User: The target is a TNT domain-containing protein from Burkholderiaceae, possibly a single domain of it, and the binder is an antibody Fv.

Target: MAGFGASKTVDVVSEAANSTSTSTAIQTYWPPNSGFFTQPVNQTLEAGTVVSRYGGFYDASGNFVDYGNFVAPADIPYGMRALPPGTDASKPLSVYQVVTPIQNVPTGPASPWFGELGLGTQHQLPLTIQDYLDSGALQLLNRTNPTK

Starting Fv: VH: QVQLVQSGAEVKKPGASVKVSCKASGYFSPSDRDHWVRQAPGQGLEWMGTIRIYLGKTNYAQKFQGRVSMTRDTSTSTVYMELSSLRYEDTAVYYCARAAHGDPPLGPFSDHISLAYWGQGTLVTVSS VL: QSVLTQPASVSGSPGQSITISCTGTSSDTGDYDYISWYQQHPGKAPKLMIYEDSIRPSGVSSRFSGSKSGNTASLTISGLQAEDEADYYCFSQYTKKIWVFGGGTKLTVL

The predicted pose of the binder on its target:
């Protein structure tokens, strides 16, 4: 997650999103420190590492696309990821294997937020999921689409 | 907070080229993209193409393929759009715009591209 | 070659609500496609009003809301004010490499 907090930039000002037709309180709504509970430490994700992410969408041509960059170890329970409400019901869950080592990955526990426990490990990838799928550095193992 | 400042207006003759710059200030993720959008007088917004800031890879609308070139200089936080073989119908305001993945106003978990930051626009007039 | 269709114009009176539509094929505005909306006043750069179908960035009035149902996204403006008179564009990803704007809608406040 980017380094913007819910701070005094409320005027860049946040408004809450609480439905499909309402806005988000962006500055106040999002966790600070890119969602990291403590200062993250850079790690290398070695080849063979298995990660997963709730995210992505299908474009107009039906192709899967994901411009996000946060993943977690594949076995981290949903509540430990501290994601916005409804993410598990609205976003595909993708499981990826690292094929080419990914260097300089900020890593640490997710902040408790959104009413979720947090504290599960999160990785902030330097590039987007789409970039790694395009290059072959990540390989899709499984994707579960939401029923709705 | 991100600001995008574009180079000044240009007057060009048909057949010439124009190169518009877009300098960014503020924080950017290596995963960010720059998008170029133009608007002819009295017309709607027309997407021209995109460049990935860190990787330098580009994608162009078919209409401009072969005439447009997008580049960047990461050391100066500047992207460039060059349009060659100018025609009278290329007279337009050219905008740079950026989507900021995981940055305000979009939040850190966004997985979709929306154009959160816009330059002030650069008028390019093609006339004899 | 816009694949996102908007009405050319809409109008409303101060205080009323209006809705601007953005219609694509099922692959343009399908279950997982996101739409963003931009407001543009004459001589100004566009401003992001709604992203991810319905999320309002900071600094945008709560009078603006977005929704999507089937192949149609909608921008709704309640409590119309004179300053809402502008052009409005929807924007979406068409393929992995290509993005597209709708043709634009001119909103007139009568």
């Amino acid at each position: 997650m980017a380094g913007f907090g819910a701070s005094k930039t409320v005027d860049v000002v946040s408004e809450a999103a609480n439905s499909t037709s309402t806005s988000t309180a962006i500055q106040t709504y999002w966790p600070p420190n890119s969602g990291f509970f403590t200062q993250p430490v850079n790690q290398t994700l070695e080849a063979g590492t298995v990660v997963s992410r709730y995210g992505g969408f299908y474009d107009a041509s039906g192709n899967f696309v994901d411009y996000g960059n946060f993943v977690a170890p594949a076995d981290i329970p949903y509540g430990m990821r501290a994601l916005p409400p409804g993410t598990d019901a609205s976003k595909p869950l993708s499981v990826y294997q690292v094929v080419t080592p990914i260097q300089n990955v900020p890593t640490g526990p997710a902040s408790p937020w959104f009413g979720e426990l947090g504290l599960g490990t999160q990785h902030q990838l330097p590039l987007t999921i789409q970039d790694y799928l395009d290059s072959g550095a990540l390989q899709l193992l499984n994707r579960t689409n939401p029923t709705k | 907070q991100v600001q995008l400042v574009q180079s000044g207006a240009e007057v060009k003759k048909p057949g010439a080229s124009v190169k518009v710059s877009c300098k960014a200030s503020g924080y950017f993720s290596p995963s960010d993209r720059d998008h170029w959008v133009r608007q002819a007088p009295g017309q709607g917004l027309e997407w021209m193409g995109t460049i990935r800031i860190y990787l330098g890879k580009t994608n162009y609308a078919q209409k401009f393929q072969g005439r447009v070139s997008m580049t960047r200089d990461t050391s100066t936080s500047t992207v460039y759009m060059e349009l060659s073989s100018l025609r009278y119908e290329d007279t337009a305001v050219y905008y740079c715009a950026r989507a900021a993945h995981g940055d305000p106003p979009l939040g850190p978990f966004s997985d979709h591209i929306s154009l959160a930051y816009w330059g002030q626009g650069t008028l390019v007039t093609v006339s004899s | 070659q816009s694949v996102l269709t908007q009405p050319a114009s809409v109008s409303g009176s101060p205080g009323q609500s209006i809705t601007i539509s953005c219609t694509g094929t099922s692959s343009d505005t399908g279950d997982y496609d996101y739409i963003s909306w931009y407001q543009q006043h004459p001589g100004k750069a566009p401003k992001l009003m709604i992203y991810e179908d319905s999320i309002r960035p900071s600094g945008v009035s709560s009078r603006f809301s977005g929704s999507k149902s089937g192949n149609t996204a909608s921008l709704t403006i309640s409590g119309l004010q004179a300053e809402d008179e502008a052009d409005y564009y929807c924007f979406s990803q068409y393929t992995k490499k290509i993005w597209v704007f709708g043709g634009g809608t001119k909103l007139t406040v009568l």

Where does the Fv sit?

Expert: CDR-H3 and the VL loops cover a surface that combines aromatic Trp30, Phe57 and Tyr67 with charged Asp59 and Lys91. Residues marked VH or VL are the binder's, the rest are the target's, and each chain is numbered sequentially. Every structure and binding outcome here is predicted, not measured.

User: What happens with alanine in place of VH Ser31 and glutamate in place of VL Gln93?

Expert: Predicted affinity is much higher, and this mutant becomes the parent. VH Ala31 touches Leu127, as serine does. In CDR-L3, the glutamate keeps the hydrogen bond to Tyr67 and trades Phe57 for Val65, despite lying near acidic Asp59. The pose shifts, letting VL Lys96 and VL Lys97 form salt bridges with Asp134. That rearrangement may explain the gain, though neither substitution is isolated.

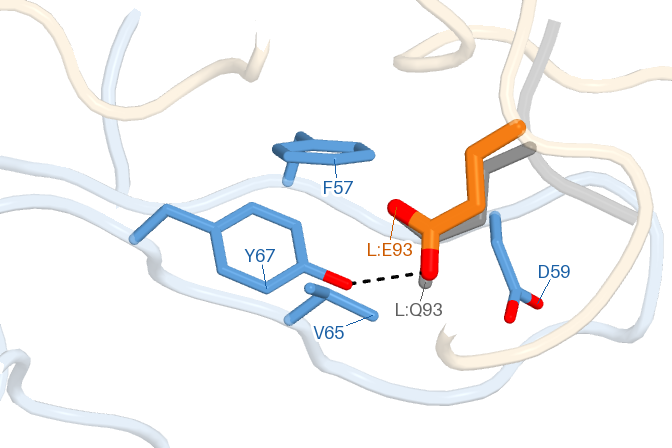
Glutamate in place of VL Gln93 near Phe57, Asp59, Val65 and Tyr67, with the old side chain gray, the new orange and the target blue. Only one of the repeated predictions is pictured each time, with dashes for its possible hydrogen bonds; the text follows the consensus of the predictions, so the two can differ.

User: And leucine in place of VH Asp111, isoleucine in place of VL Tyr34 and methionine in place of VL Ile55?

Expert: The combination is predicted to be severely damaging. The CDR-H3 aspartate forms a salt bridge with Lys91 and hydrogen-bonds to the backbone at Gly56 and Tyr67; leucine holds none of this. VL Ile34 still meets Phe57 but lacks a hydroxyl for Lys91, VL 55 is uninvolved either way, and the pose moves. Losing these polar anchors is the likely cause.

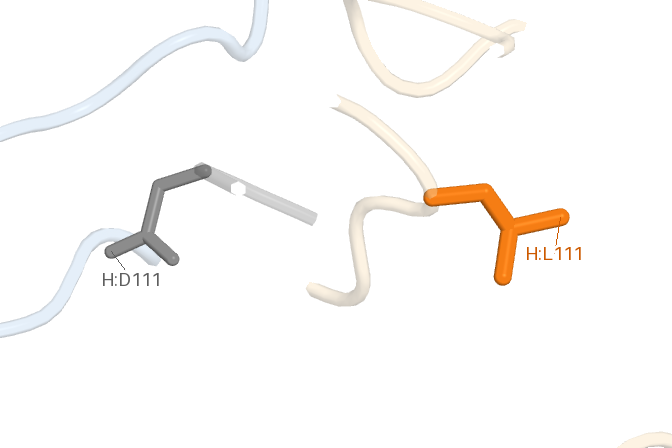
Leucine in place of VH Asp111, with the old binder laid onto the new pose and no target residue near enough to draw.

User: What about tyrosine in place of VL Lys97?

Expert: It is predicted to strengthen binding and is carried forward. The lysine's salt bridge to Asp134 becomes a hydrogen bond, while the ring lies against Tyr67 and Gln130. VL Lys96 also leaves Asp134 and meets Val65. Added packing with a retained polar link seems to outweigh charge pairing here.

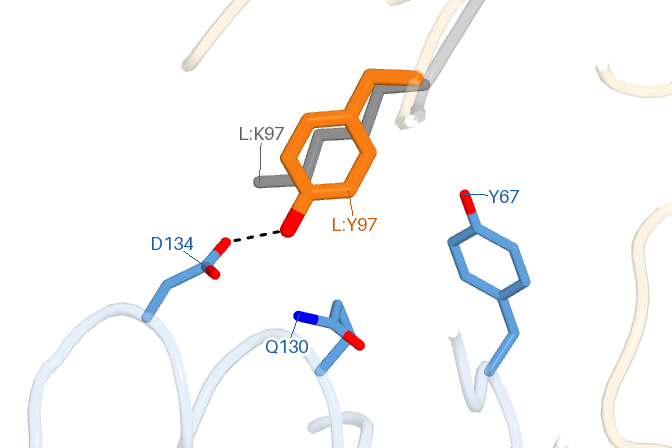
Tyrosine in place of VL Lys97, beside Tyr67, Gln130 and Asp134.

User: Tyrosine in place of VH Arg33?

Expert: The predicted effect is neutral, so the parent stays. In CDR-H1, arginine only grazes Tyr67, whereas tyrosine rests against it and hydrogen-bonds to Thr128 and Asp131. The pose shifts and CDR-L1 loses some backbone bonding, which might offset this.

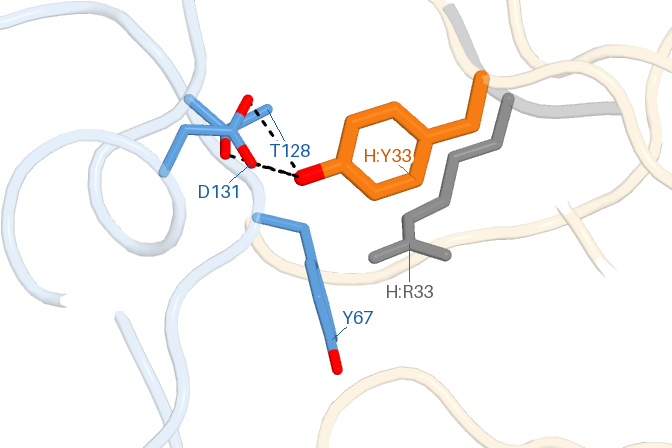
Tyrosine in place of VH Arg33, beside Tyr67, Thr128 and Asp131.

User: Serine in place of VH Arg33, with arginine in place of VL Lys96?

Expert: This mutant scores level with the parent. Serine makes no lasting contact. VL Arg96 keeps the backbone bond to Asp59 and exchanges Val65 for Gln130 and a hydrogen bond to the Phe64 backbone, apparently an even trade.

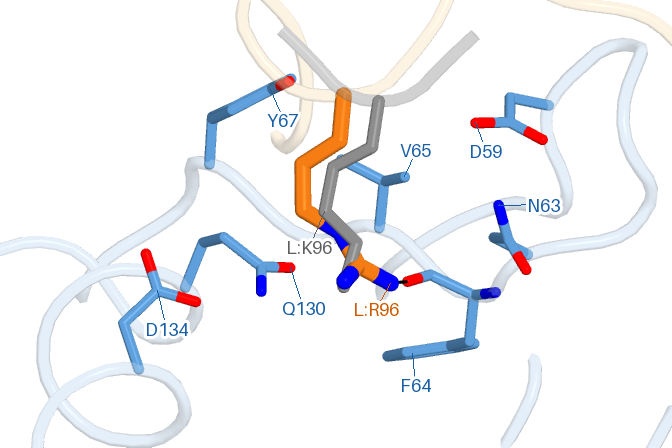
Arginine in place of VL Lys96, near Asp59, Phe64, Val65 and Gln130.

User: How about arginine in place of VH Pro30, isoleucine in place of VH Leu106 and tyrosine in place of VH Pro108?

Expert: They are predicted to be tolerated, without gain. The arginine settles against Pro126, which proline only skims, and isoleucine loses a faint touch on Trp30. Tyrosine keeps Trp30, Pro31 and Phe70 and extends to Ser34 and Gly35, so this patch seems to accept a larger ring without rewarding it.

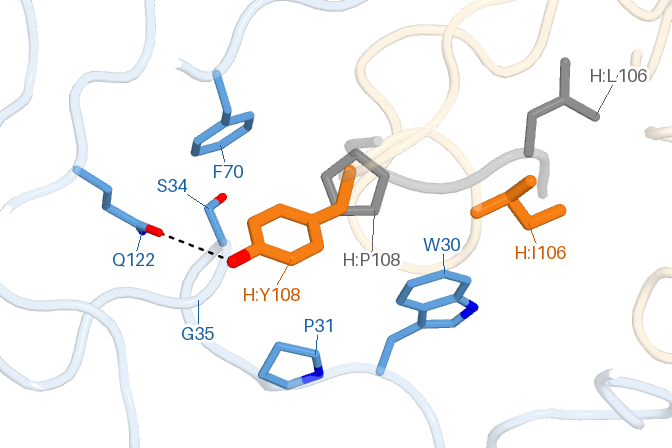
Tyrosine in place of VH Pro108 and isoleucine in place of VH Leu106, near Trp30, Pro31 and Phe70.

User: Asparagine in place of VH Gly102, serine in place of VH His112 and leucine in place of VL Gly30?

Expert: Together they are predicted to be advantageous, giving a new parent. The asparagine adds a hydrogen bond to Asn69, serine keeps histidine's contact with Phe57, and VL 30 stays off the target. VH Asp111 gains a salt bridge to Arg53, and CDR-L1 gains bonds to the backbone at Tyr58 and Ala60. The loops may be better seated, but no single substitution can be credited.

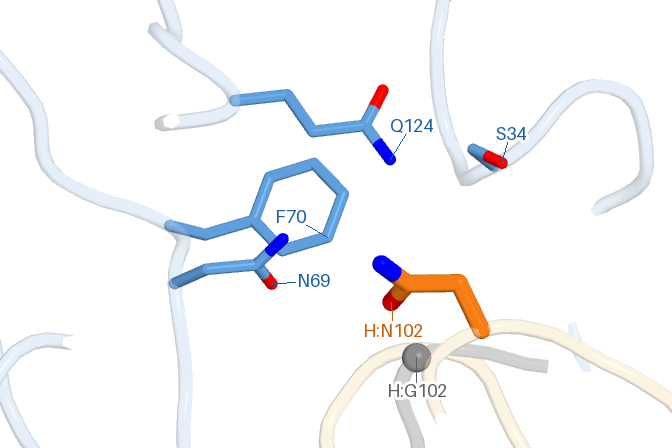
Asparagine in place of VH Gly102, near Ser34, Asn69, Phe70 and Gln124.

User: Tyrosine in place of VH Asp111, leucine in place of VL Ile55 and isoleucine in place of VL Tyr97?

Expert: Predicted affinity is far lower. The mutant cannot be placed reliably, so its contacts are unknown. Tyrosine lacks the charge that pairs with Arg53 and Lys91, and isoleucine cannot hydrogen-bond to Asp134, while VL Ile55 only brushes Trp30 in the parent. Suspicion again falls on losing VH Asp111, though it never changes alone.

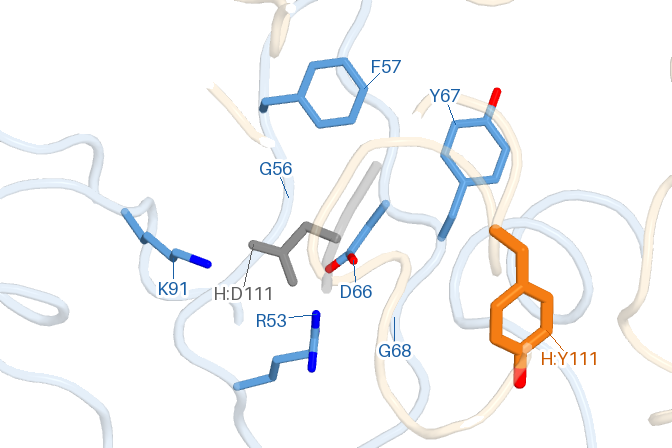
Tyrosine in place of VH Asp111, laid onto the earlier pose near Arg53, Gly56, Tyr67 and Lys91.

User: Serine in place of VL Thr95?

Expert: Predicted binding is about the same. Threonine's hydrogen bond to Asn63 fades to a glancing contact, suggesting that it is dispensable.

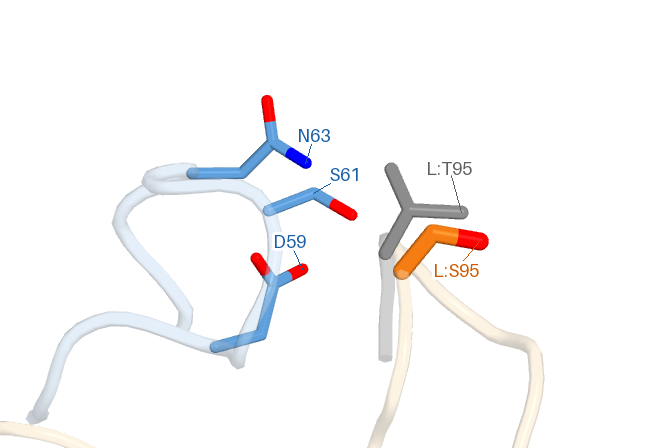
Serine in place of VL Thr95, near Asp59, Ser61 and Asn63.

User: Isoleucine in place of VH Leu106, by itself?

Expert: It is predicted to be tolerated, with no benefit. Neither side chain engages the target in this pose.

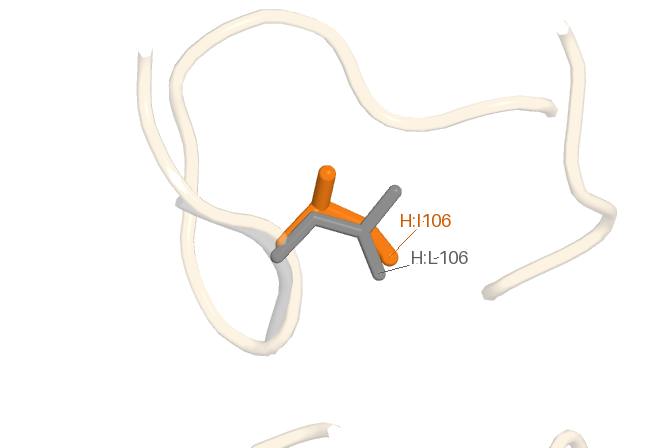
Isoleucine in place of VH Leu106, with no target residue within drawing range.

User: Leucine in place of VL Tyr94, plus serine in place of VL Thr95?

Expert: The pair scores alongside the parent. The bonds to Ala60 and Asn63 go, but VL 94 still holds Ser61 through its backbone, which presumably needs no ring.

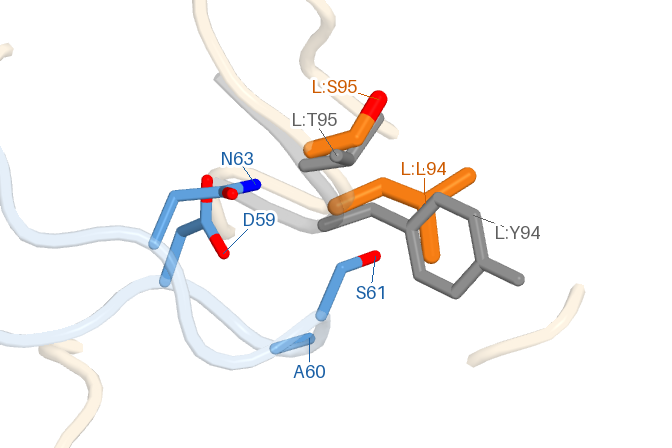
Leucine in place of VL Tyr94 and serine in place of VL Thr95, near Ala60, Ser61 and Asn63.

User: What does tyrosine in place of VH Arg33 do in the current parent?

Expert: Predicted affinity is essentially unchanged. Arginine has no stable partner here, while tyrosine again meets Tyr67 and bonds to Thr128 and Asp131. The contacts do not explain why this brings nothing.

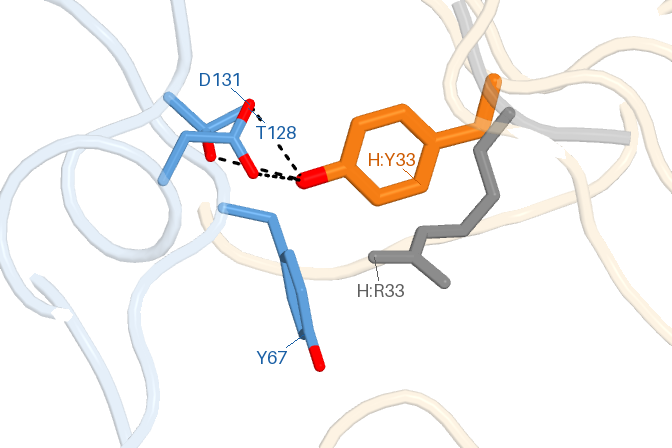
Tyrosine in place of VH Arg33, with Tyr67, Thr128 and Asp131.

User: Proline in place of VH His101?

Expert: The predicted effect is negligible. Histidine only skims Tyr67 and Thr128, so little seems lost when proline misses them.

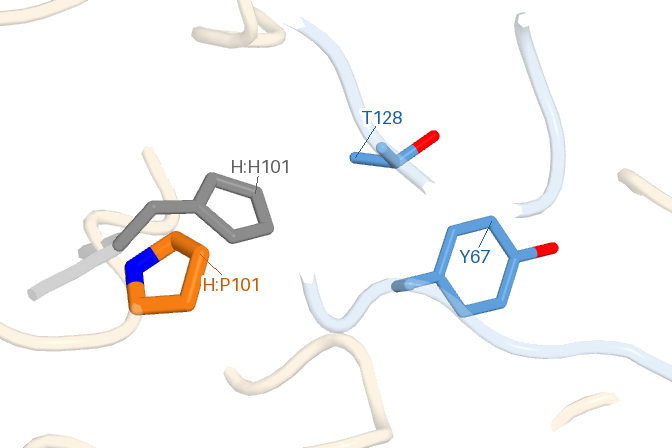
Proline in place of VH His101, near Tyr67 and Thr128.

User: Lysine in place of VH Pro30, with tyrosine in place of VH Arg33?

Expert: This is predicted neither to strengthen nor to weaken binding. Lysine leans on Pro126 more than proline does, and tyrosine repeats its bonds to Thr128 and Asp131. Extra contact along this edge appears to count for little.

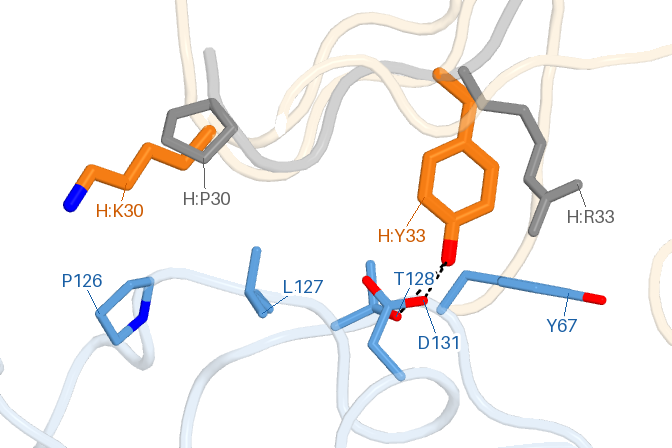
Lysine in place of VH Pro30 and tyrosine in place of VH Arg33, near Tyr67, Pro126, Thr128 and Asp131.

User: Glutamate in place of VL Asp31 and phenylalanine in place of VL Tyr32?

Expert: The mutant scores about even with the parent. Both positions lose touch with Lys148, but phenylalanine preserves the packing and backbone bond with Tyr58, so the hydroxyl looks optional.

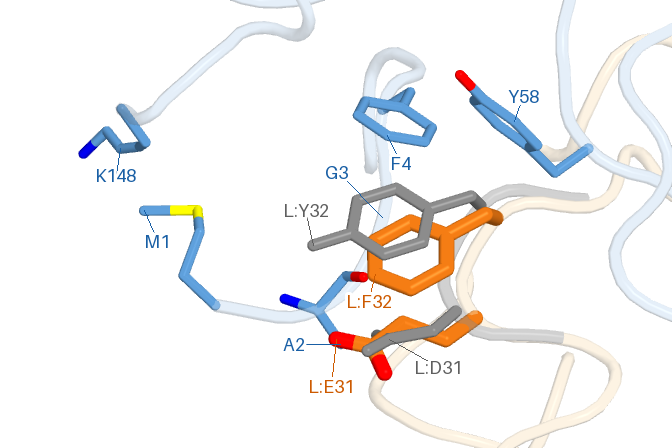
Glutamate in place of VL Asp31 and phenylalanine in place of VL Tyr32, near Tyr58 and Lys148.

User: Serine in place of VH Ala31 and glycine in place of VH Asn102?

Expert: These reversions are predicted to be tolerated, leaving the parent in place. Serine meets Leu127, which alanine now only grazes, and glycine loses the bond to Asn69. The earlier gains may therefore owe more to the accompanying substitutions.

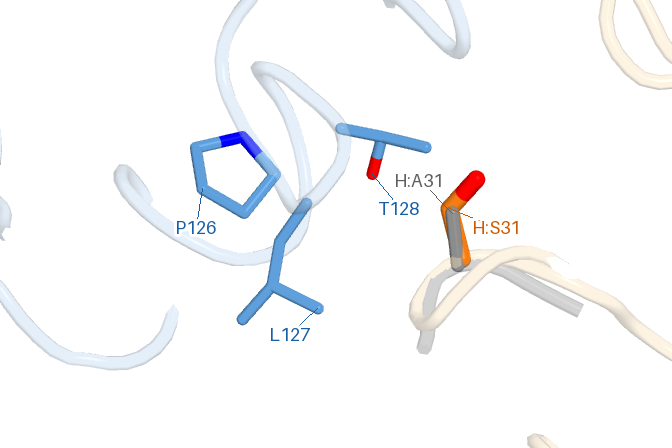
Serine in place of VH Ala31, near Pro126, Leu127 and Thr128.

User: Which design is best overall?

Expert: The current parent, which scores far above the start with a confidently predicted interface. It carries VH Ala31, VH Asn102, VH Ser112, VL Leu30, VL Glu93 and VL Tyr97.

Its sequence: VH: QVQLVQSGAEVKKPGASVKVSCKASGYFSPADRDHWVRQAPGQGLEWMGTIRIYLGKTNYAQKFQGRVSMTRDTSTSTVYMELSSLRYEDTAVYYCARAAHNDPPLGPFSDSISLAYWGQGTLVTVSS VL: QSVLTQPASVSGSPGQSITISCTGTSSDTLDYDYISWYQQHPGKAPKLMIYEDSIRPSGVSSRFSGSKSGNTASLTISGLQAEDEADYYCFSEYTKYIWVFGGGTKLTVL

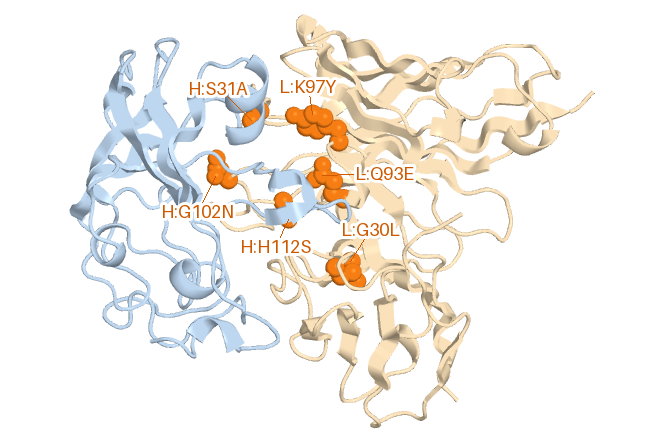
The final complex, with the target pale blue, the binder pale orange and side chains that differ from the start as orange spheres.

User: What does this target want from a binder?

Expert: The predictions favor aspartate at VH 111, paired with Arg53 and Lys91, and tyrosine at VL 97, spanning Tyr67, Gln130 and Asp134. They also favor a design with glutamate at VL 93 bonding to Tyr67, and CDR-L1 and CDR-L3 backbones lying along Tyr58 to Ser61. VH Phe109 against Trp30, Phe70 and Pro84, and VH Arg52 paired with Asp131, support the modelled interface but are never varied.

Avoid replacing VH Asp111 with bulky, uncharged side chains, since both multiple mutants that do so are predicted to bind far worse. Expect little from added contacts at VH 30, 33 or 108.